# Fitting an antibody to a cupin domain

A proline in a surface loop of our target, a cupin domain-containing protein from Actinomycetota, is touched by both chains of the starting antibody Fv. Around it lies a site rich in arginines. All structures and binding verdicts here are computed, not measured.

Target: MKSVNLGDVAAGECAAAADHPQGRTTRRVHGADGQAIRQVLVTLRDGGALADHENPGDASLLVLRGRVRVEAGDDVWEGGEGDFLVIPDRRHNLRARGDAAVLLSFARVRPAPVGPEGA

Starting antibody: VH: QVQLQETGGGLVQPGASMKLSCKASGFTIINYLIYWVRQRPGQGLEWVAWINMDKGKTDYNDKVKGRATITRDTSSNTAYLQMSSLTSEDTAVYYCARMDIPPDYWGQGTTVTVSS VL: DIVLTQTPLTLPVSPGQRATISCRASQSLEKRGLDQLQWYQQKPGQPPKLLVYWEDMLASGVPARFSGSGSGTDFTLTIHPVEPEDFATYFCQQTVTPKLTFGGGTKLEIK

Predicted complex (target, then binder):
Amino acid sequence: MKSVNLGDVAAGECAAAADHPQGRTTRRVHGADGQAIRQVLVTLRDGGALADHENPGDASLLVLRGRVRVEAGDDVWEGGEGDFLVIPDRRHNLRARGDAAVLLSFARVRPAPVGPEGA
Amino acid sequence: QVQLQETGGGLVQPGASMKLSCKASGFTIINYLIYWVRQRPGQGLEWVAWINMDKGKTDYNDKVKGRATITRDTSSNTAYLQMSSLTSEDTAVYYCARMDIPPDYWGQGTTVTVSS
Amino acid sequence: DIVLTQTPLTLPVSPGQRATISCRASQSLEKRGLDQLQWYQQKPGQPPKLLVYWEDMLASGVPARFSGSGSGTDFTLTIHPVEPEDFATYFCQQTVTPKLTFGGGTKLEIK
């Protein structure tokens, strides 16, 4: 069994996020070695962002600390600690309101359908 | 629709200056770094400068530092690149790109030709 | 500066076959458990188009015949099967620092 406290990891990332030109860090916490699910901790300083890009596929967001705003077209979602969002399958952005941390979970590669058996 | 459009290219003499514009539409530019990346004829890509559209922080490739200035006008969704003391080494297509995780959307480019 | 070296420079293939393009970095591109390596496609007269980010993540709308693999300093873009619209130049690119560098490119040509 392996475990880590993501709140502690995010707290350790704060200085690096402040020094980053985009006000954030991204850290893989799961999904090396071709695992189907990837989980990335995003630590954000106030105004930090993961901006307007396509959904990577089957994605969700859990707010671990602080508050964030997600926009996808005309849809706006705001969430705080403990809030969970299923990310829409279209272009979206993520911006921190104050210092924040989120866990993004997503499929790395969409599985191909299993083919039928031969006749 | 998301668009980036570069303007301001053309033929210039060695030693002259240029000012390029990158106008964004269809998205909120303040959420991004804007990069200028150039491509010399028949060659690869080289970053020139970037600007944080929100906070105004900038950086420059050492090859242009001291003669390049990147600025912004957030009210018009525009970033600018000004370069002086141009040489034939600066002949290239200049792209602007928005930076998220990597540069994910690029303009069509504007061509700068420096010739005597 | 992080140097990215691509091989081969030119890769002739026939449609329907597999193309394999390599990128070697002068230092590890791993940062916080993510390989900071991208692949771009560029056709003549067009800007680069993002295909792959973080080494193996397909950008949205990119067909599944494109795949990235590798880690650390050695990375591969695979196209299988090659389609007629895939003949173009491919670049690797790193984001370990904001001082982006690009590979020299690999031209995929019809055989």
């Amino acid at each position: 069994m392996k475990s880590v406290n993501l709140g502690d990891v995010a707290a350790g990332e704060c200085a690096a996020a402040a020094d980053h030109p985009q006000g954030r860090t991204t850290r893989r916490v799961h999904g090396a070695d071709g695992q189907a699910i990837r989980q990335v901790l995003v630590t954000l300083r106030d105004g930090g962002a993961l901006a307007d890009h396509e959904n990577p596929g089957d994605a969700s967001l859990l707010v671990l600390r602080g508050r964030v705003r997600v926009e996808a077209g005309d849809d706006v979602w705001e969430g705080g600690e403990g809030d969970f969002l299923v990310i829409p399958d279209r272009r979206h952005n993520l911006r921190a309101r104050g210092d924040a941390a989120v866990l993004l979970s997503f499929a790395r590669v969409r599985p191909a359908p299993v083919g039928p058996e031969g006749a | 629709q998301v668009q980036l459009q570069e303007t301001g290219g053309g033929l210039v003499q060695p030693g002259a200056s240029m000012k390029l514009s990158c106008k964004a539409s269809g998205f909120t530019i303040i959420n991004y770094l804007i990069y200028w990346v150039r491509q010399r004829p028949g060659q690869g890509l080289e970053w020139v400068a970037w600007i944080n559209m929100d906070k105004g922080k900038t950086d420059y490739n050492d090859k242009v530092k001291g003669r390049a200035t990147i600025t912004r006008d957030t009210s018009s969704n525009t970033a600018y690149l000004q370069m002086s003391s141009l040489t034939s080494e600066d002949t290239a297509v200049y792209y602007c790109a928005r930076m998220d995780i990597p540069p994910d959307y690029w303009g069509q480019g504007t061509t700068v030709t420096v010739s005597s | 500066d992080i140097v990215l070296t691509q091989t081969p420079l030119t890769l002739p293939v026939s449609p329907g076959q597999r193309a394999t393009i390599s990128c070697r970095a002068s230092q590890s591109l791993e940062k916080r458990g993510l390989d900071q390596l991208q692949w771009y496609q560029q056709k003549p007269g067009q800007p680069p188009k993002l295909l792959v980010y973080w080494e193996d993540m397909l950008a949205s709308g990119v067909p599944a015949r494109f795949s990235g693999s590798g880690s650390g300093t050695d990375f591969t873009l695979t196209i299988h099967p090659v389609e007629p619209e895939d003949f173009a130049t491919y670049f690797c690119q790193q984001t370990v620092t904001p001082k982006l560098t690009f590979g020299g490119g690999t031209k995929l040509e019809i055989k």

Numbering runs sequentially along each chain. HC and LC mark the antibody's heavy and light chains, and residues with neither label belong to the target. Each mutant is made from, and compared with, the baseline, the best design so far.

1. What do HC Trp50→Lys and HC Asp100→Gly do? HC Trp50 rests on Pro21. HC Asp100, in CDR-H3, forms a salt bridge with Arg24, hydrogen-bonds to Gln22, Arg24, Ala51 and His53, and lies against Leu50 and Ala51. Predicted binding is greatly reduced. No reliable complex emerges, perhaps because an aromatic surface and a charge pair disappear together.

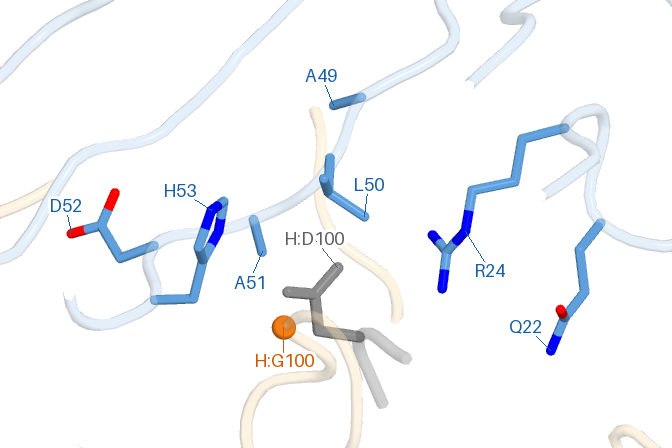
HC Asp100→Gly near Gln22, Arg24, Ala51 and His53, with the old side chain gray, the new one orange and target residues blue. Throughout, dashed lines are the polar contacts of just the one model drawn; only those that persist from model to model count as bonds in the text.

2. How does the light chain take LC Asp56→Gly with LC Pro98→Trp? The aspartate pairs with Arg38 and Arg108, and the proline meets Pro21. The mutant is far less likely to bind, by the model. Its placement is uncertain, so lost charge pairing and crowding at Pro21 are only possible explanations.

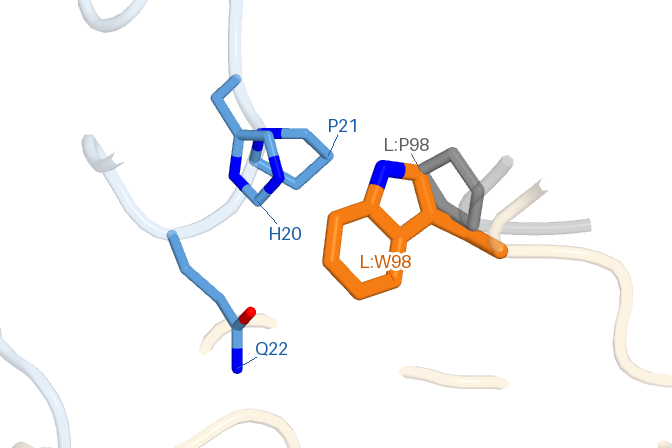
LC Pro98→Trp beside His20, Pro21 and Gln22.

3. What follows from HC Arg98→Ser and HC Met99→Asn? HC Arg98 hydrogen-bonds to the Asp52 backbone but sits near the similarly charged Arg91, while the HC Met99 backbone bonds to Gln22. Predicted binding is improved, and both substitutions enter the baseline. The serine makes no lasting contact, and the asparagine takes over the bond to Asp52. The pair plausibly relieves repulsion while preserving that link.

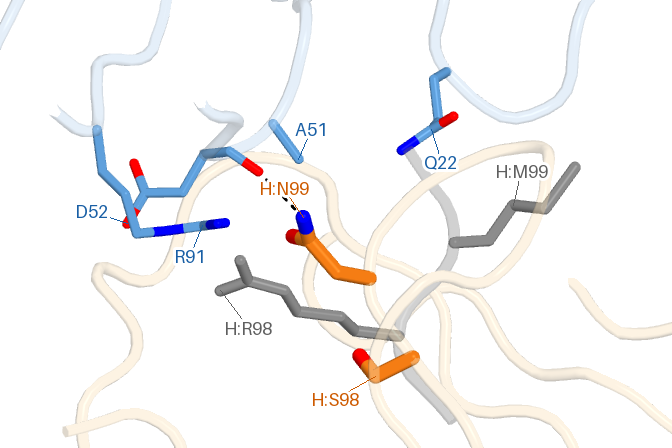
HC Arg98→Ser and HC Met99→Asn with Gln22, Ala51, Asp52 and Arg91.

4. What about HC Asn31→Tyr with LC Pro98→Ala? HC Asn31, in CDR-H1, hydrogen-bonds to Gln22 and Gly47 and touches Ala49, and LC Pro98 still meets Pro21. This mutant is superior by the score and becomes the baseline. The tyrosine keeps a backbone bond to Gln22 and leans on Arg95, which also gains a salt bridge from HC Asp54. The alanine still reaches Pro21. An aromatic ring is a good partner for arginine, though either substitution could be responsible.

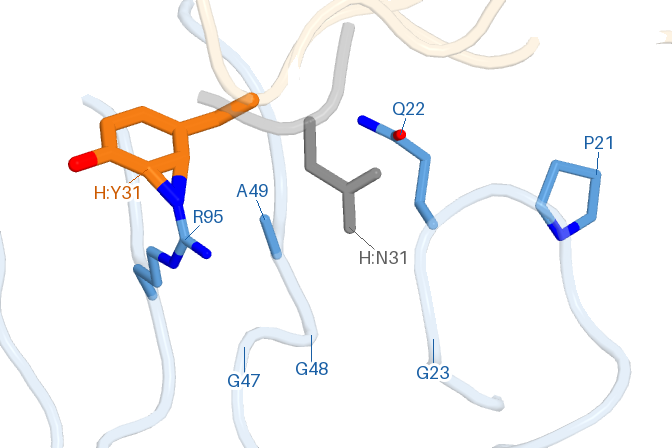
HC Asn31→Tyr among Gln22, Gly47, Ala49 and Arg95.

5. Where do HC Phe27→Leu and LC Leu34→Ser lead? The phenylalanine has no consistent target contact, whereas LC Leu34 lies against Arg28 and Arg38. Predicted binding is reduced. HC Leu27 also stays clear of the target, the serine only grazes Arg28, and the HC Asp54 bridge to Arg95 disappears. Serine is probably too small to cover the arginines' hydrocarbon stems, although the HC substitution could act indirectly.

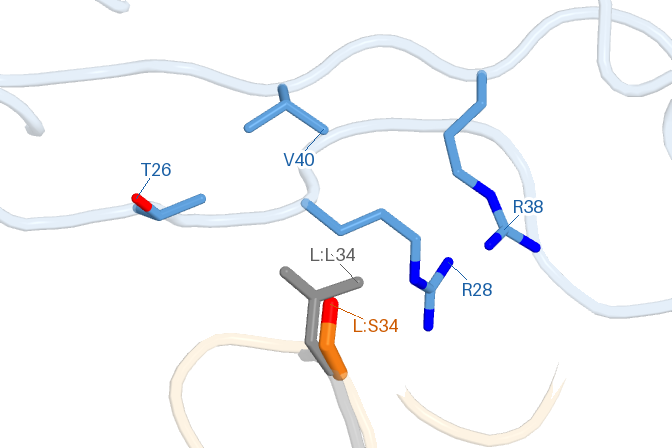
LC Leu34→Ser near Thr26, Arg28, Arg38 and Val40.

6. How does HC Asp100→Val fare alongside LC Gly33→Asp? HC Asp100 engages Arg24 and Ala51, and the glycine's backbone hydrogen-bonds to Arg28. By the score, the result is far inferior. The model finds no convincing arrangement. Valine cannot pair with Arg24, but this mutant alone cannot separate that loss from the added LC charge.

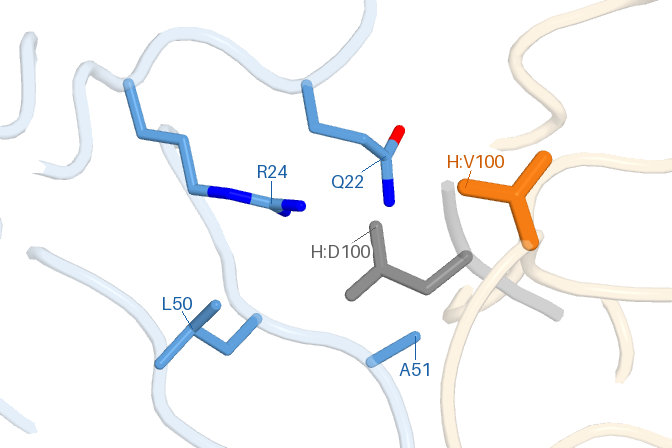
HC Asp100→Val, overlaid on the baseline's pose, with Gln22, Arg24, Leu50 and Ala51.

7. What happens with HC Asn52→Ala and LC Met57→Glu? The asparagine hydrogen-bonds to Gln22 and the Pro21 backbone, and the methionine nestles against Phe106 and Arg108. The model rates this mutant less likely to bind. Alanine merely brushes Pro21, while glutamate gives up Phe106 and forms salt bridges with Arg38 and Arg108. The new charge pairs apparently do not repay the lost hydrogen bonds and nonpolar contact.

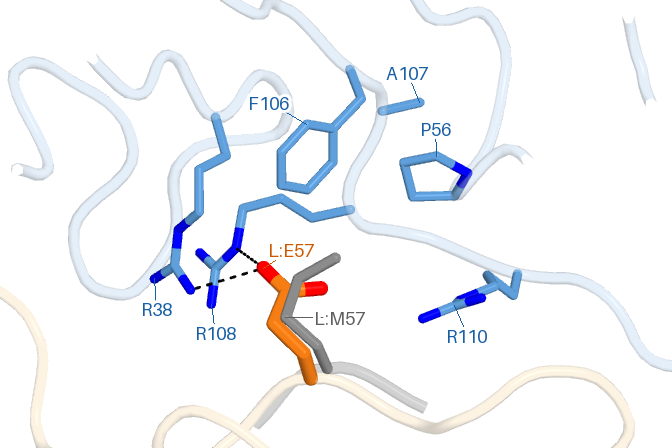
LC Met57→Glu near Arg38, Phe106 and Arg108.

8. What is the effect of HC Asp100→Tyr plus LC Arg32→Met? The aspartate holds Arg24 and Ala51. LC Arg32 pairs with Glu13, runs along Thr25, Thr26 and the similarly charged Arg27, and shares a backbone hydrogen bond with Arg28. Predicted binding is sharply reduced. There is no dependable structure to inspect, but each substitution removes a salt-bridging group, which may explain the drop.

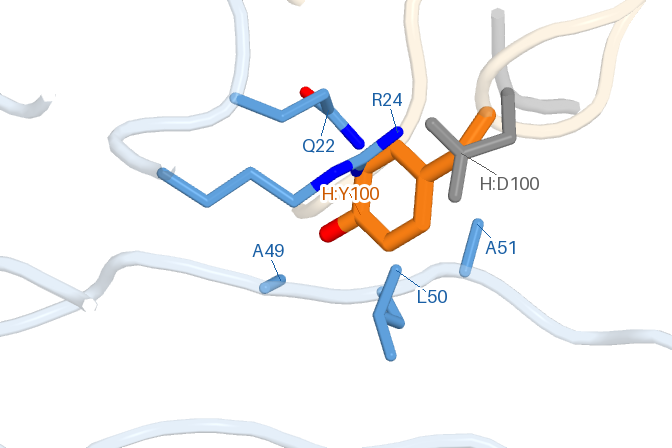
HC Asp100→Tyr, superimposed on the baseline's pose, with Gln22, Arg24, Leu50 and Ala51.

9. And if LC Met57→Glu comes with LC Glu55→Ser? The methionine covers Phe106 and Arg108, while LC Glu55 sits near the target's Asp33, another negative charge. The mutant is inferior by the score. Serine removes that apparent repulsion, and LC Glu57 again bridges to Arg38 and Arg108 while leaving Phe106. A similar outcome with a different companion suggests that methionine's nonpolar contact is worth more here than extra charge.

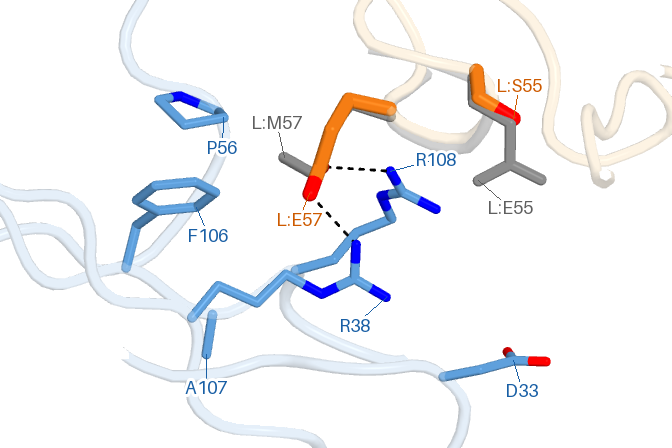
LC Glu55→Ser and LC Met57→Glu with the target's Asp33, Arg38, Phe106 and Arg108.

10. What comes of HC Asp100→Trp with HC Tyr105→Val? The aspartate contacts Arg24 and Ala51, and the tyrosine both lies against Arg91 and hydrogen-bonds to it. This design is much less likely to bind, by the model. The antibody shifts, with tryptophan touching Leu50 and Ala51 and keeping a backbone bond to Arg24, while valine loses Arg91. Added bulk seems a poor exchange for polar contacts with these arginines.

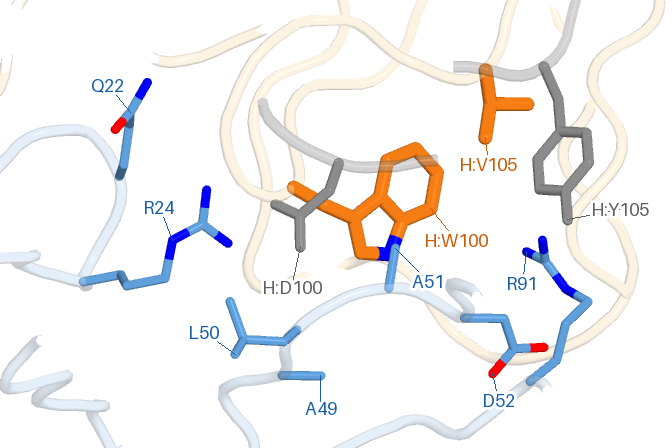
HC Asp100→Trp and HC Tyr105→Val with Arg24, Leu50, Ala51 and Arg91.

11. How do HC Asp100→Ser and LC Met57→Val compare with the baseline? The original residues contact Arg24 and Ala51, and Phe106 and Arg108, respectively. They come out far inferior by the score. In a shifted pose, serine hydrogen-bonds to Ala51 and His53, and through its backbone to Arg24, but offers no salt bridge. Valine keeps Phe106 and loses Arg108. Hydrogen bonds alone may not replace the aspartate's charge.

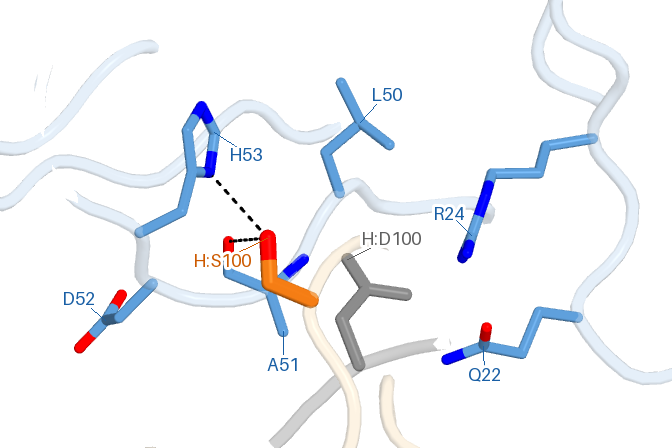
HC Asp100→Ser among Arg24, Ala51 and His53.

12. What does HC Tyr31→Trp do together with LC Gly33→Asp? The tyrosine leans on Arg95 and bonds through its backbone to Gln22, as the glycine does to Arg28. Predicted binding is improved, so both are carried forward. Tryptophan spreads over Ala49, Asn93 and Arg95, and LC Asp33 adds a salt bridge to Arg27, with the backbone bonds intact. Broader coverage and matched charge could each contribute. Since LC Asp33 is accommodated here, HC Val100 looks the likelier problem in mutant 6.

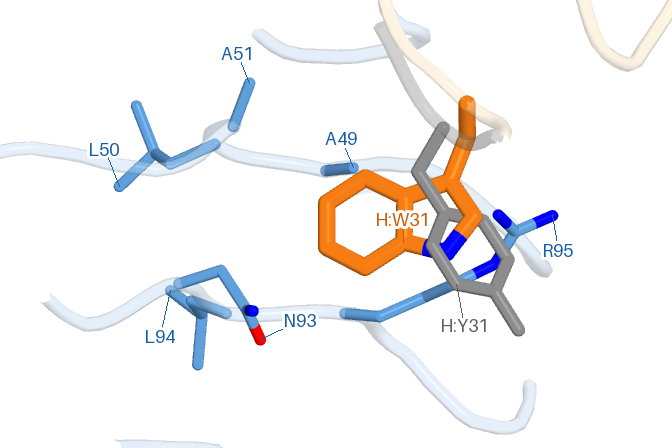
HC Tyr31→Trp beside Ala49, Asn93 and Arg95.

13. What results from HC Asp100→Asn and LC Arg32→Gly? The aspartate now touches His53 as well as Arg24 and Ala51, and the arginine still pairs with Glu13 and lines Thr25 through Arg27. The model finds binding far less likely. Asparagine retains only contact with Ala51, glycine keeps only the backbone bond to Arg28, and HC Trp31 loses Gln22 and Ala49. Removing salt bridges from both chains probably loosens the wider interface.

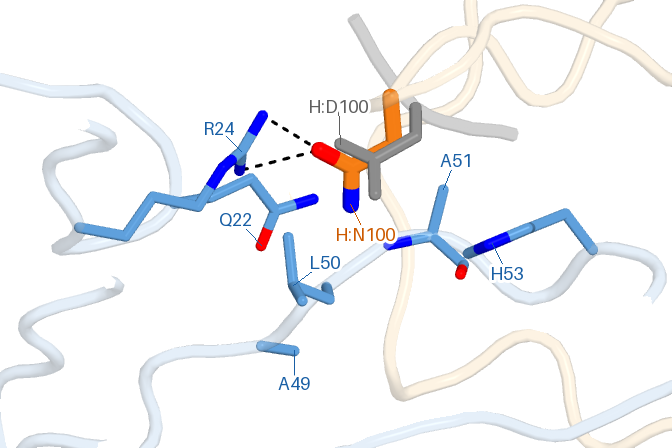
HC Asp100→Asn near Arg24, Ala51 and His53.

14. What about HC Asp100→Ala paired with HC Tyr105→Thr? The aspartate engages Arg24, Ala51 and His53, and the tyrosine engages Arg91. Predicted binding is heavily reduced. The complex cannot be modelled with confidence, but these short side chains would likely leave both arginines without their partners.

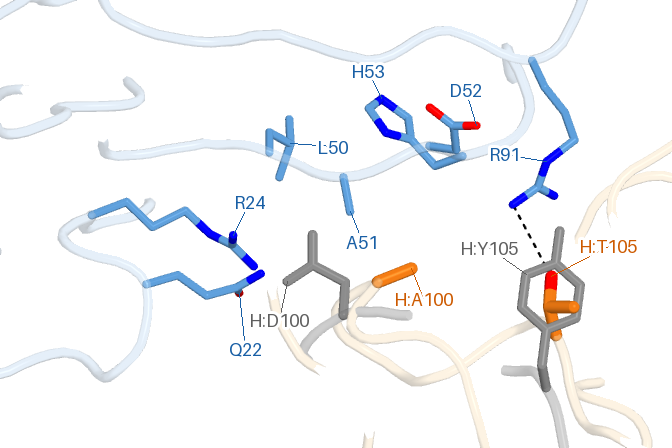
HC Asp100→Ala and HC Tyr105→Thr with Arg24, Ala51, His53 and Arg91.

15. How does HC Asp100→Asn behave with HC Trp31→Tyr? The aspartate has those same contacts, and the tryptophan covers Ala49, Asn93 and Arg95 while bonding to Gln22. The score puts this mutant far below the baseline. The pose moves, tyrosine just skims Ala51, and asparagine bonds to the Ala51 backbone but loses Arg24. Tyrosine served well in an earlier baseline and asparagine nearly matches aspartate in shape, so the missing charge is the likelier cause.

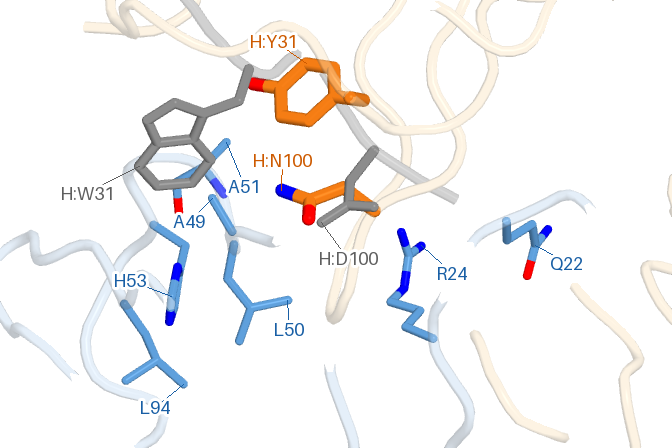
HC Asp100→Asn and HC Trp31→Tyr with Gln22, Arg24, Ala49 and Ala51.

The best design is mutant 12, which carries HC Asn31→Trp, HC Arg98→Ser, HC Met99→Asn, LC Gly33→Asp and LC Pro98→Ala. Its interface is confidently modelled, and its predicted binding is greatly improved over the start.

Final antibody: VH: QVQLQETGGGLVQPGASMKLSCKASGFTIIWYLIYWVRQRPGQGLEWVAWINMDKGKTDYNDKVKGRATITRDTSSNTAYLQMSSLTSEDTAVYYCASNDIPPDYWGQGTTVTVSS VL: DIVLTQTPLTLPVSPGQRATISCRASQSLEKRDLDQLQWYQQKPGQPPKLLVYWEDMLASGVPARFSGSGSGTDFTLTIHPVEPEDFATYFCQQTVTAKLTFGGGTKLEIK

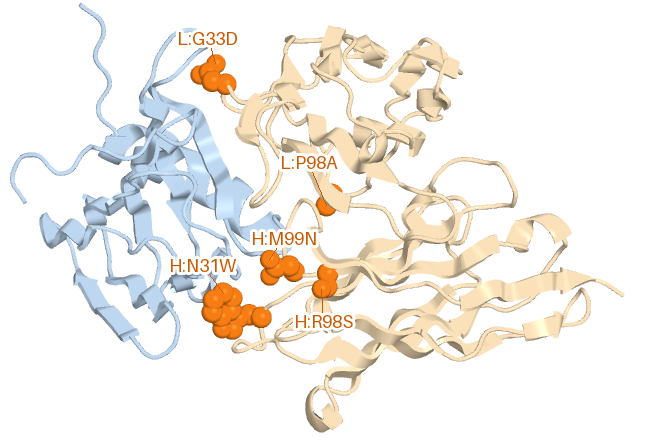
The whole final complex, with the target pale blue, the antibody pale orange and the side chains that differ from the start as orange spheres.

So what does this target want? Above all, the predictions favor aspartate at HC position 100, facing Arg24. Every mutant that replaces it fares far worse, whether the newcomer is small, polar or aromatic, though each also carries a second substitution.

The favored designs meet other arginines with acids too: LC Asp33 at Arg27, LC Asp56 at Arg38 and Arg108, and HC Asp54 at Arg95. They place aromatic rings on Arg95 (HC Trp31), Arg91 (HC Tyr105) and Pro21 (HC Trp50), and nonpolar side chains on Arg28 (LC Leu34) and Phe106 (LC Met57). LC Arg32 pairs with Glu13, while HC Asn52 and HC Asn99 hydrogen-bond to the target's loops. Because substitutions come in pairs, these individual roles remain inferences.

The predictions argue against a positive charge beside Arg91, a bulky residue at LC position 98, and trimming side chains that cover the target. They also discourage adding an acid wherever an arginine is in reach, since at LC position 57 the new salt bridges come at the expense of Phe106.